The target is a tail assembly chaperone from Limosilactobacillus, or possibly one domain of it. The site considered here is formed mainly by helices, with a loop at one edge. Structures and binding effects alike are computational predictions, with no experimental measurement behind them.

Target sequence: MMELTVNNKELQLKFNFSSLSLWEEKILDSEGNKQDDAEMFDAIFTGLVQKSPRMLVNIINGGLAYLKNDKPSYSEVFDAVSELMGSEGVDKLAQDLMAELTANGFFKGSMKQWINSIKRQIKGYDKFFKELKKPAKSATPEEKKNYQQMVRRYQLLKDQSKPLLDEFDKMLKDTETTL

Starting binder, a 63-residue minibinder: MRVRRFIRELRRRAGRRTSLSELERYRRRARRELGEAYEEGDDEAFLELMDALLDFIEAYARQ

Here is the predicted structure of the unmutated complex.
Amino acid sequence: MMELTVNNKELQLKFNFSSLSLWEEKILDSEGNKQDDAEMFDAIFTGLVQKSPRMLVNIINGGLAYLKNDKPSYSEVFDAVSELMGSEGVDKLAQDLMAELTANGFFKGSMKQWINSIKRQIKGYDKFFKELKKPAKSATPEEKKNYQQMVRRYQLLKDQSKPLLDEFDKMLKDTETTL
Amino acid sequence: MRVRRFIRELRRRAGRRTSLSELERYRRRARRELGEAYEEGDDEAFLELMDALLDFIEAYARQ
Repeated sequence: MMELTVNNKELQLKFNFSSLSLWEEKILDSEGNKQDDAEMFDAIFTGLVQKSPRMLVNIINGGLAYLKNDKPSYSEVFDAVSELMGSEGVDKLAQDLMAELTANGFFKGSMKQWINSIKRQIKGYDKFFKELKKPAKSATPEEKKNYQQMVRRYQLLKDQSKPLLDEFDKMLKDTETTL
Repeated sequence: MRVRRFIRELRRRAGRRTSLSELERYRRRARRELGEAYEEGDDEAFLELMDALLDFIEAYARQ
């Protein structure tokens, strides 16, 4: 059970539909528009795995939404989370949030859907890379160059997603979380 | 149908200035569309989207 001390009060975090409602309202795109839930969860879970300080504050802010009129302001939450990061470190905080989020079946399911989309993307890249024919020894320099360019392009795409999957898997192991 | 409309949008956008936030939004949407194309076995759409996404990323890097 995670707690946050705000204004000398210990507040328990609870991740529920109040959290979802607040995130839908506050986690906006770069233009200030609401995102669909898939895009919102992509931002949340990417930020969690990458240990983005701003996203960790946003996640925790949603964990206090159940307090309604007694909820601290965003600024107060920001300051409290900043102190917590300084005292416990960002890695510990992200791990604890992973455990709290996966304790709720809806957020666990959303996280599973999110990571599965990344896995499918990588599987697709790997499938088409394996189908790429390596040039023969007698191939022209141009044919060899074109193959090397395709390999570089494939690697570029995988580098956009594979590290995120690797960090997610490490975080699951470190928190002993089963999806 | 939806994936092919998205591919056309990416190709059109590759010639325009793009913010980092827009790049991240397009990458997220592409992730979703690639996953669906893979799930449906639509290899042609998967490859075409992959190519469009790479061209878009490379254009962003050059701007």

The starting design has no reliable placement on the target. It serves as the first lead, and each variant is built from and compared with the current lead.

With glutamate in place of Phe46 and valine in place of Met50, predicted affinity turns out lower. Both substitutions reduce the nonpolar surface of the binder's third helix, but neither design docks convincingly, so contacts cannot explain the difference.

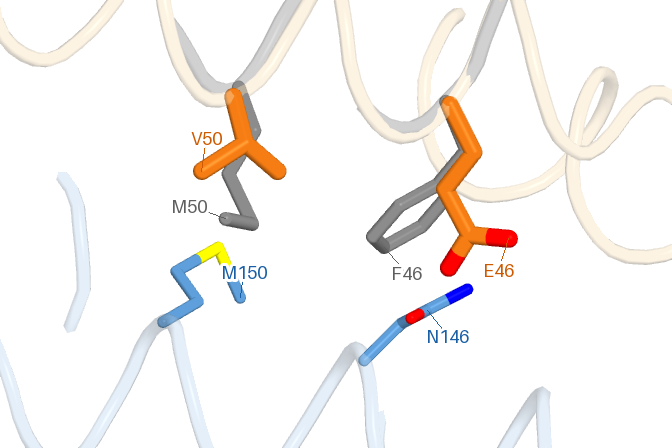
Glutamate in place of Phe46 and valine in place of Met50 near target Asn146 and Met150, with the old binder laid onto the new pose (old side chains gray, new orange, target blue). Throughout, dashed lines are the polar contacts of just the one model drawn; some don't hold up in repeat predictions, and the text doesn't count them.

Alanine in place of Leu54 raises predicted affinity greatly. The binder now adopts a well-defined pose, with Ala54, on its third helix, against target Arg153 and Leu157. A methyl group probably lets the helices approach more closely than leucine allows. This variant becomes the current lead.

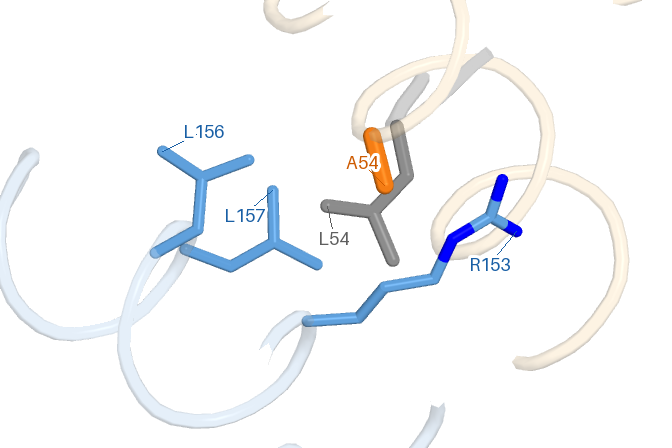
Alanine in place of Leu54, with target Arg153, Leu156 and Leu157.

Lysine in place of Leu34, together with arginine in place of Leu47, is predicted to be highly unfavorable. In the lead, Leu34 on the second helix lies against target Gln121 and Tyr125, and Leu47 against target Phe128. The variant has no dependable pose, plausibly because charges are costly to bury against these aromatic rings.

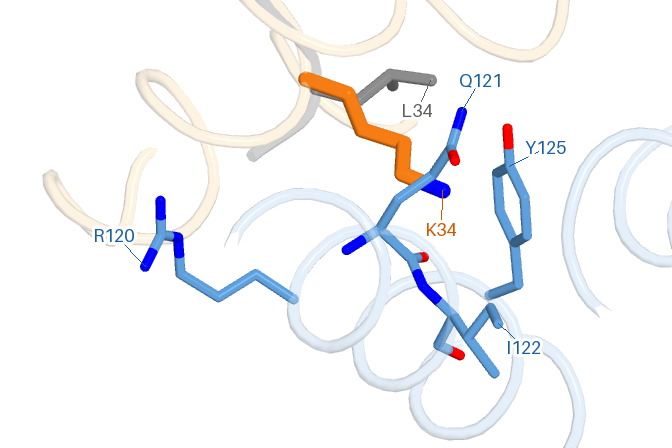
Lysine in place of Leu34, laid onto the earlier pose near target Gln121 and Tyr125.

The variant with glutamate in place of Asp43 is modelled as much the weaker binder. Asp43 forms a salt bridge with target Lys127 and touches target Phe128. Glutamate keeps the ring contact but loses the bridge and lies near target Glu131. One extra methylene thus appears to exchange attraction for repulsion.

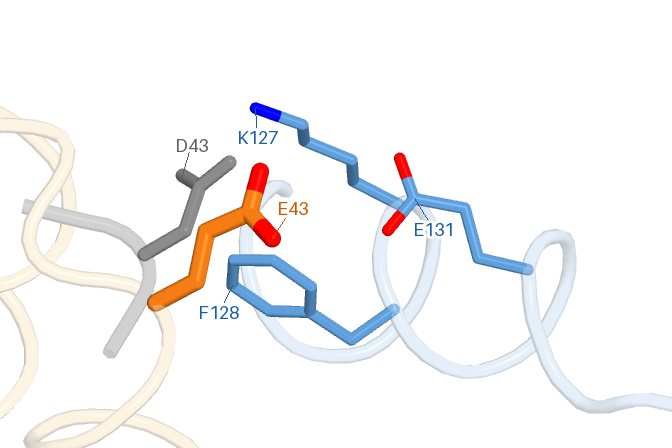
Glutamate in place of Asp43, with target Lys127, Phe128 and Glu131.

As a result of phenylalanine in place of Ser21 and methionine in place of Ile57, predicted affinity is lost. Ser21 rests on Ser30 in the target's loop, which phenylalanine only grazes. Methionine keeps isoleucine's contacts with target Leu156 and Gln160, while binder Glu58 leaves Leu156. New salt bridges form elsewhere, so the contacts give no clear cause.

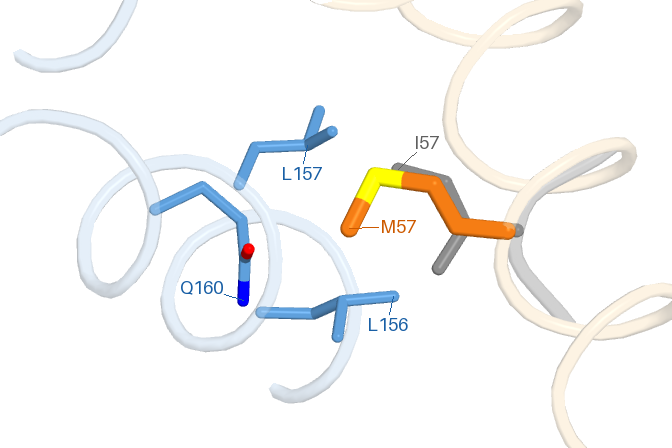
Methionine in place of Ile57, with target Leu156, Leu157 and Gln160.

With glutamine in place of Gly35 and tyrosine in place of Met50, computed binding deteriorates sharply. Gly35 just brushes target Ser117 and Arg120, and Met50 lies against target Tyr125 and Leu157. The pose becomes uncertain. Glutamine may crowd the target helix, or tyrosine may bury its hydroxyl without a partner.

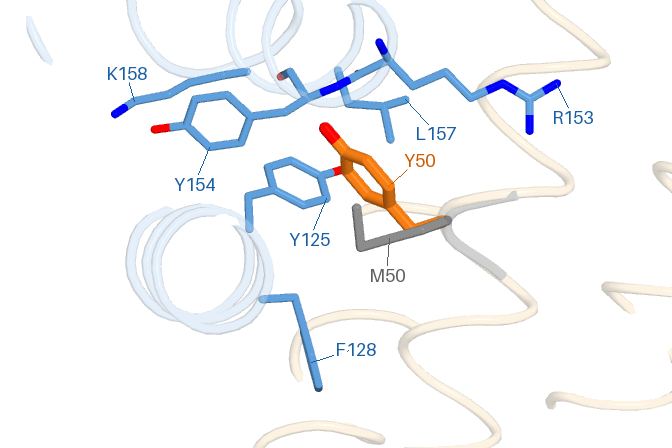
Tyrosine in place of Met50, laid onto the earlier pose near target Tyr125, Arg153 and Leu157.

With arginine in place of Glu22, glutamine in place of Arg28, tyrosine in place of Phe46 and phenylalanine in place of Asp55, predicted affinity turns out far lower. Removing Glu22 should relieve repulsion from target Glu31. However, Arg28 meets target Asp42 and Ala43, Phe46 covers target Gly124, Tyr125 and Phe128, and Asp55 forms a salt bridge with target Arg153. No reliable pose survives, and no single substitution can be blamed.

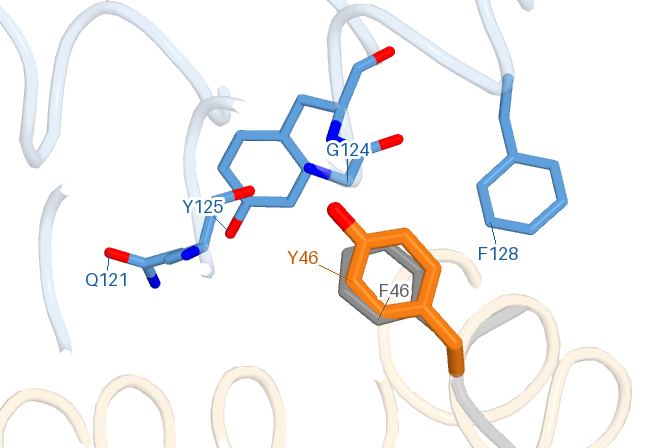
Tyrosine in place of Phe46, laid onto the earlier pose near target Gly124, Tyr125 and Phe128.

Glutamine in place of Arg27 and phenylalanine in place of Leu34 together raise predicted affinity. Glutamine preserves arginine's hydrogen bond to target Gln160, and phenylalanine inherits leucine's contacts with target Gln121 and Tyr125, perhaps filling that space more fully. Binder Arg25 also gains a salt bridge with target Glu39, though Glu58 loses its bridge to target Arg153. Both substitutions join Ala54 in the current lead.

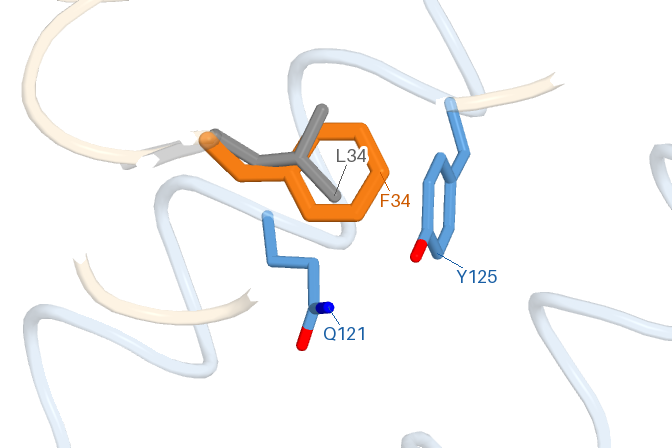
Phenylalanine in place of Leu34, with target Gln121 and Tyr125.

Tyrosine in place of both Arg25 and Phe46 is computed to be unfavorable. Tyr25 still touches the target's loop but cannot make arginine's salt bridges with target Asp29 and Glu39. Tyr46 keeps phenylalanine's packing and adds a hydrogen bond to the backbone of target Gln121. The lost charge pairing is the likelier cause, although neither substitution is tested alone.

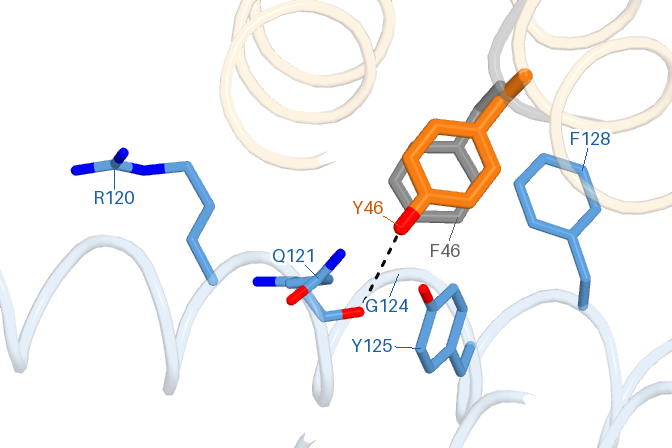
Tyrosine in place of Phe46, with target Gln121, Gly124, Tyr125 and Phe128.

The variant with glutamine in place of Glu22, phenylalanine in place of Met50, threonine in place of Ile57 and methionine in place of Ala61 is the stronger binder by prediction. Phe50 retains methionine's contacts with target Tyr125 and Leu157 and extends to Arg153 and Tyr154, a largely nonpolar setting suited to a ring without a hydroxyl. Thr57 stays against target Leu156 and hydrogen bonds to target Gln160, while binder Gln27 loses its own bond there. Met61 reaches target Leu156, where alanine made no steady contact, and Gln22 removes a negative charge near the acidic loop. The credit belongs to the set, and all four pass into the current lead.

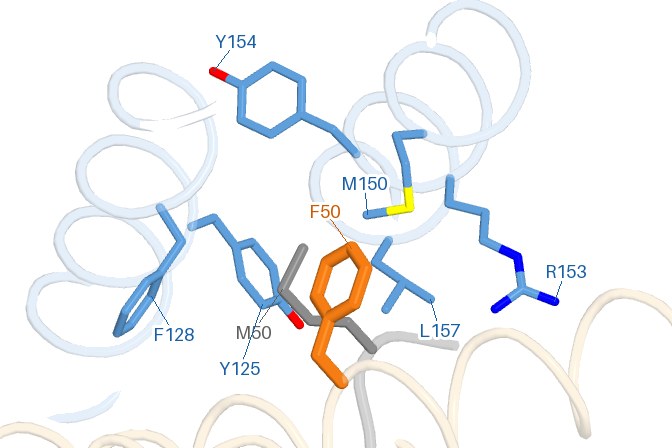
Phenylalanine in place of Met50, with target Tyr125, Arg153, Tyr154 and Leu157.

As a result of glycine in place of Glu58, much predicted affinity is lost. In this lead, Glu58 lies along target Arg153 and forms a salt bridge with it. Glycine can do neither and may also loosen the helix, and the binder no longer docks reliably.

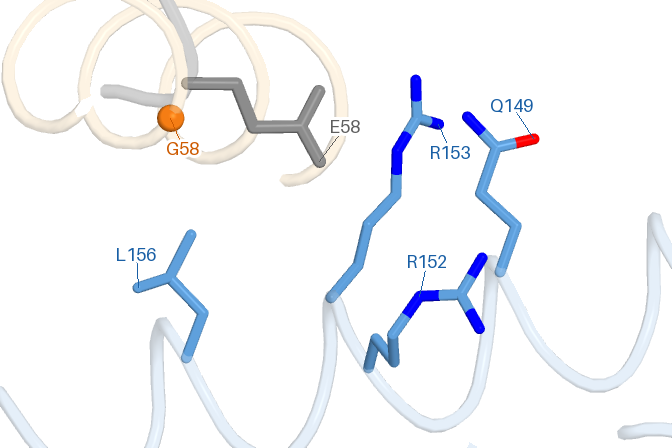
Glycine in place of Glu58, with target Arg152, Arg153 and Leu156.

With arginine in place of Glu58, modelled binding deteriorates steeply. The bridge to target Arg153 disappears, and the new positive charge sits close to target Arg152. Since arginine suits a helix well, the two substitutions at this position point to a need for negative charge.

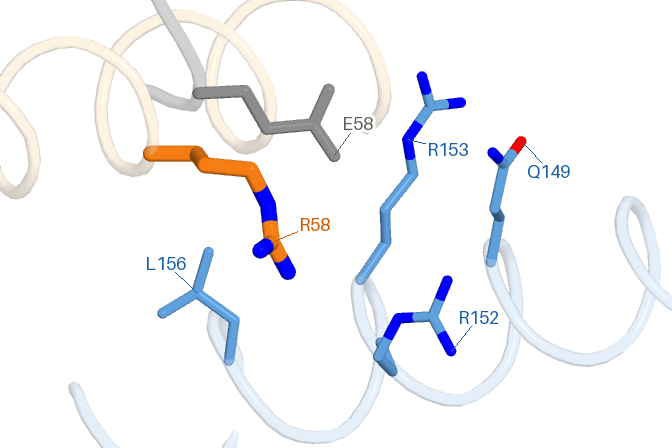
Arginine in place of Glu58, with target Arg152 and Arg153.

With alanine in place of both Arg29 and Thr57, predicted affinity turns out much lower. Ala29 gives up arginine's salt bridge with target Glu39, and binder Arg32 loses its bridge to the same residue. Ala57 scarcely reaches target Leu156 and Gln160, so threonine's packing and hydrogen bond go too. Either loss could matter.

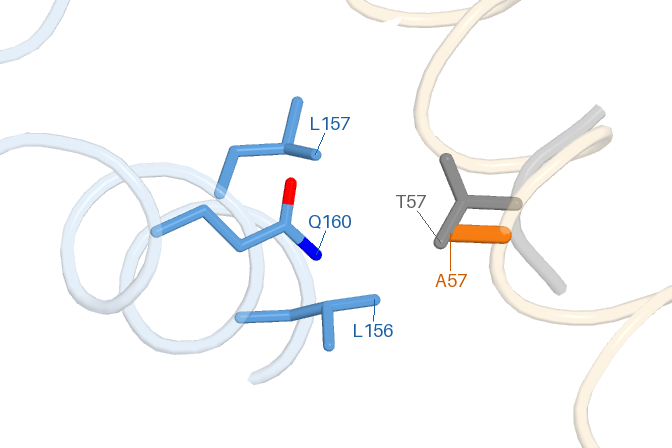
Alanine in place of Thr57, with target Leu156 and Gln160.

Phenylalanine in place of Tyr38 and leucine in place of Ala54 lower predicted affinity drastically. Tyr38 lies across target Arg120, Lys123 and Gly124, and Ala54 against target Arg153 and Leu157. The variant's placement is uncertain, as in the starting design, which also has Leu54. Renewed crowding there is the likely cause, leaving the value of the tyrosine hydroxyl unresolved.

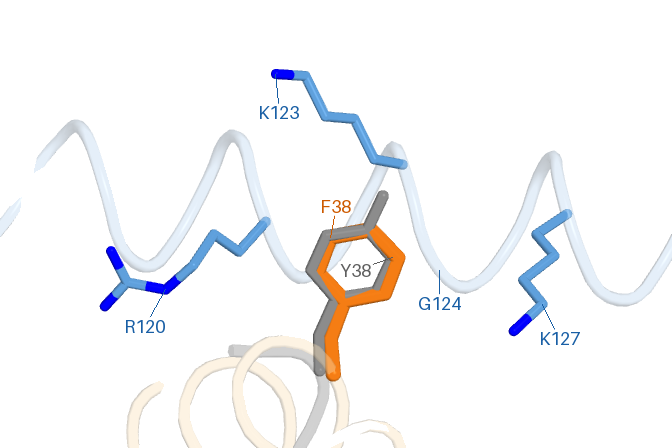
Phenylalanine in place of Tyr38, with target Arg120, Lys123 and Gly124.

Leucine in place of Ser21 has essentially no predicted effect. Like serine, it rests on target Ser30, although binder Arg31 loses a hydrogen bond to the backbone of target Gln160. This peripheral position seems to gain nothing from extra nonpolar bulk, and the lead keeps serine.

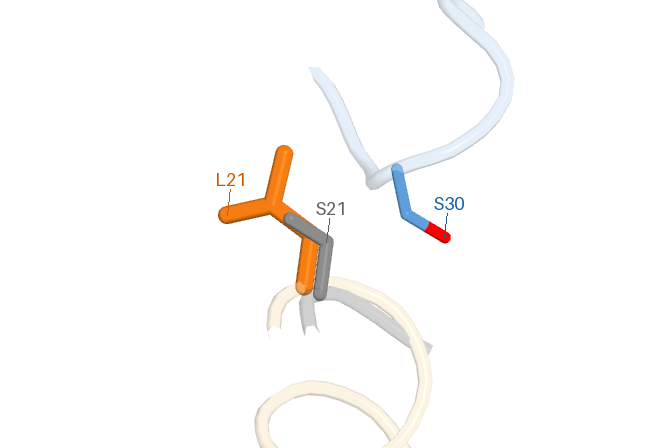
Leucine in place of Ser21, with target Ser30.

The variant with tryptophan in place of Gly35 and aspartate in place of Ala54 is expected to bind far more weakly. Gly35 skims target Ser117, Arg120 and Gln121, with apparently little room for an indole ring. Aspartate might pair with target Arg153, but it brings bulk and charge to the tight contact with Leu157. No trustworthy pose remains, and either substitution could be responsible.

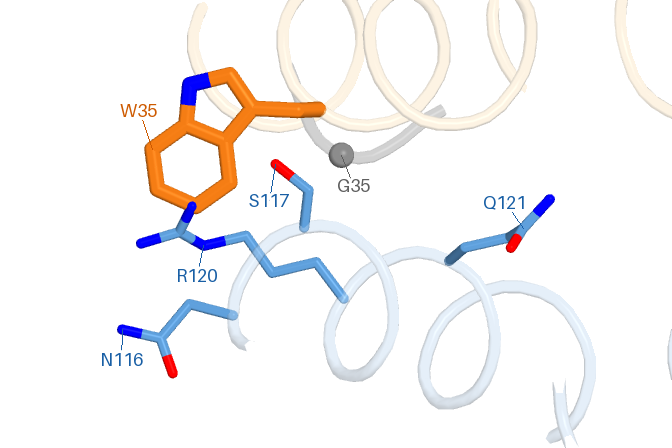
Tryptophan in place of Gly35, laid onto the earlier pose near target Ser117, Arg120 and Gln121.

The best design overall carries Gln22, Gln27, Phe34, Phe50, Ala54, Thr57 and Met61. It has a confidently modelled interface and is predicted to bind far better than the start.

Final binder: MRVRRFIRELRRRAGRRTSLSQLERYQRRARREFGEAYEEGDDEAFLELFDALADFTEAYMRQ

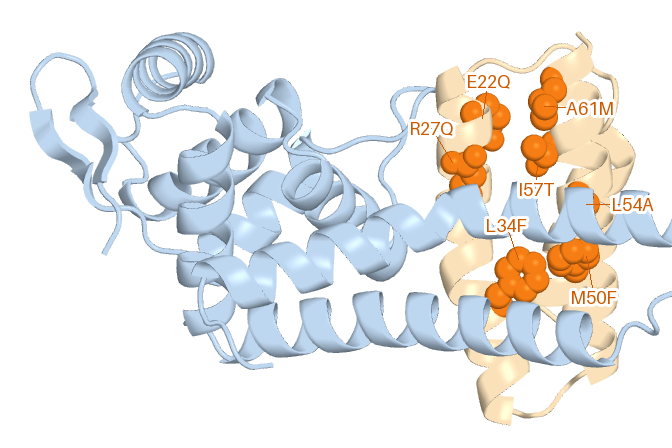
The final complex, with the target pale blue, the binder pale orange and side chains that differ from the start as orange spheres.

The predictions favor a binder whose second and third helices present a nonpolar center bordered by complementary charges. Binder Phe34, Phe46, Leu47 and Phe50 cover the target surface around Tyr125, Phe128 and Leu157, with Tyr38 alongside. Binder position 54 needs a small side chain, with alanine giving the clearest single gain, and position 35 appears best left as glycine. Thr57 and Met61 suit the edge at target Leu156, with threonine also bonding to target Gln160.

Around this center, binder arginines 25, 28, 29, 31 and 32 face the acidic patch of target Asp29, Asp36, Glu39 and Asp42. Binder Glu39 pairs with target Arg120, Asp43 with target Lys127, and Asp55 and Glu58 with target Arg153. The predictions argue against lengthening Asp43 and against removing or reversing the charge of Glu58. Less directly, they discourage bulk at positions 35 and 54, charges in the nonpolar center, and loss of the arginines facing the acidic patch.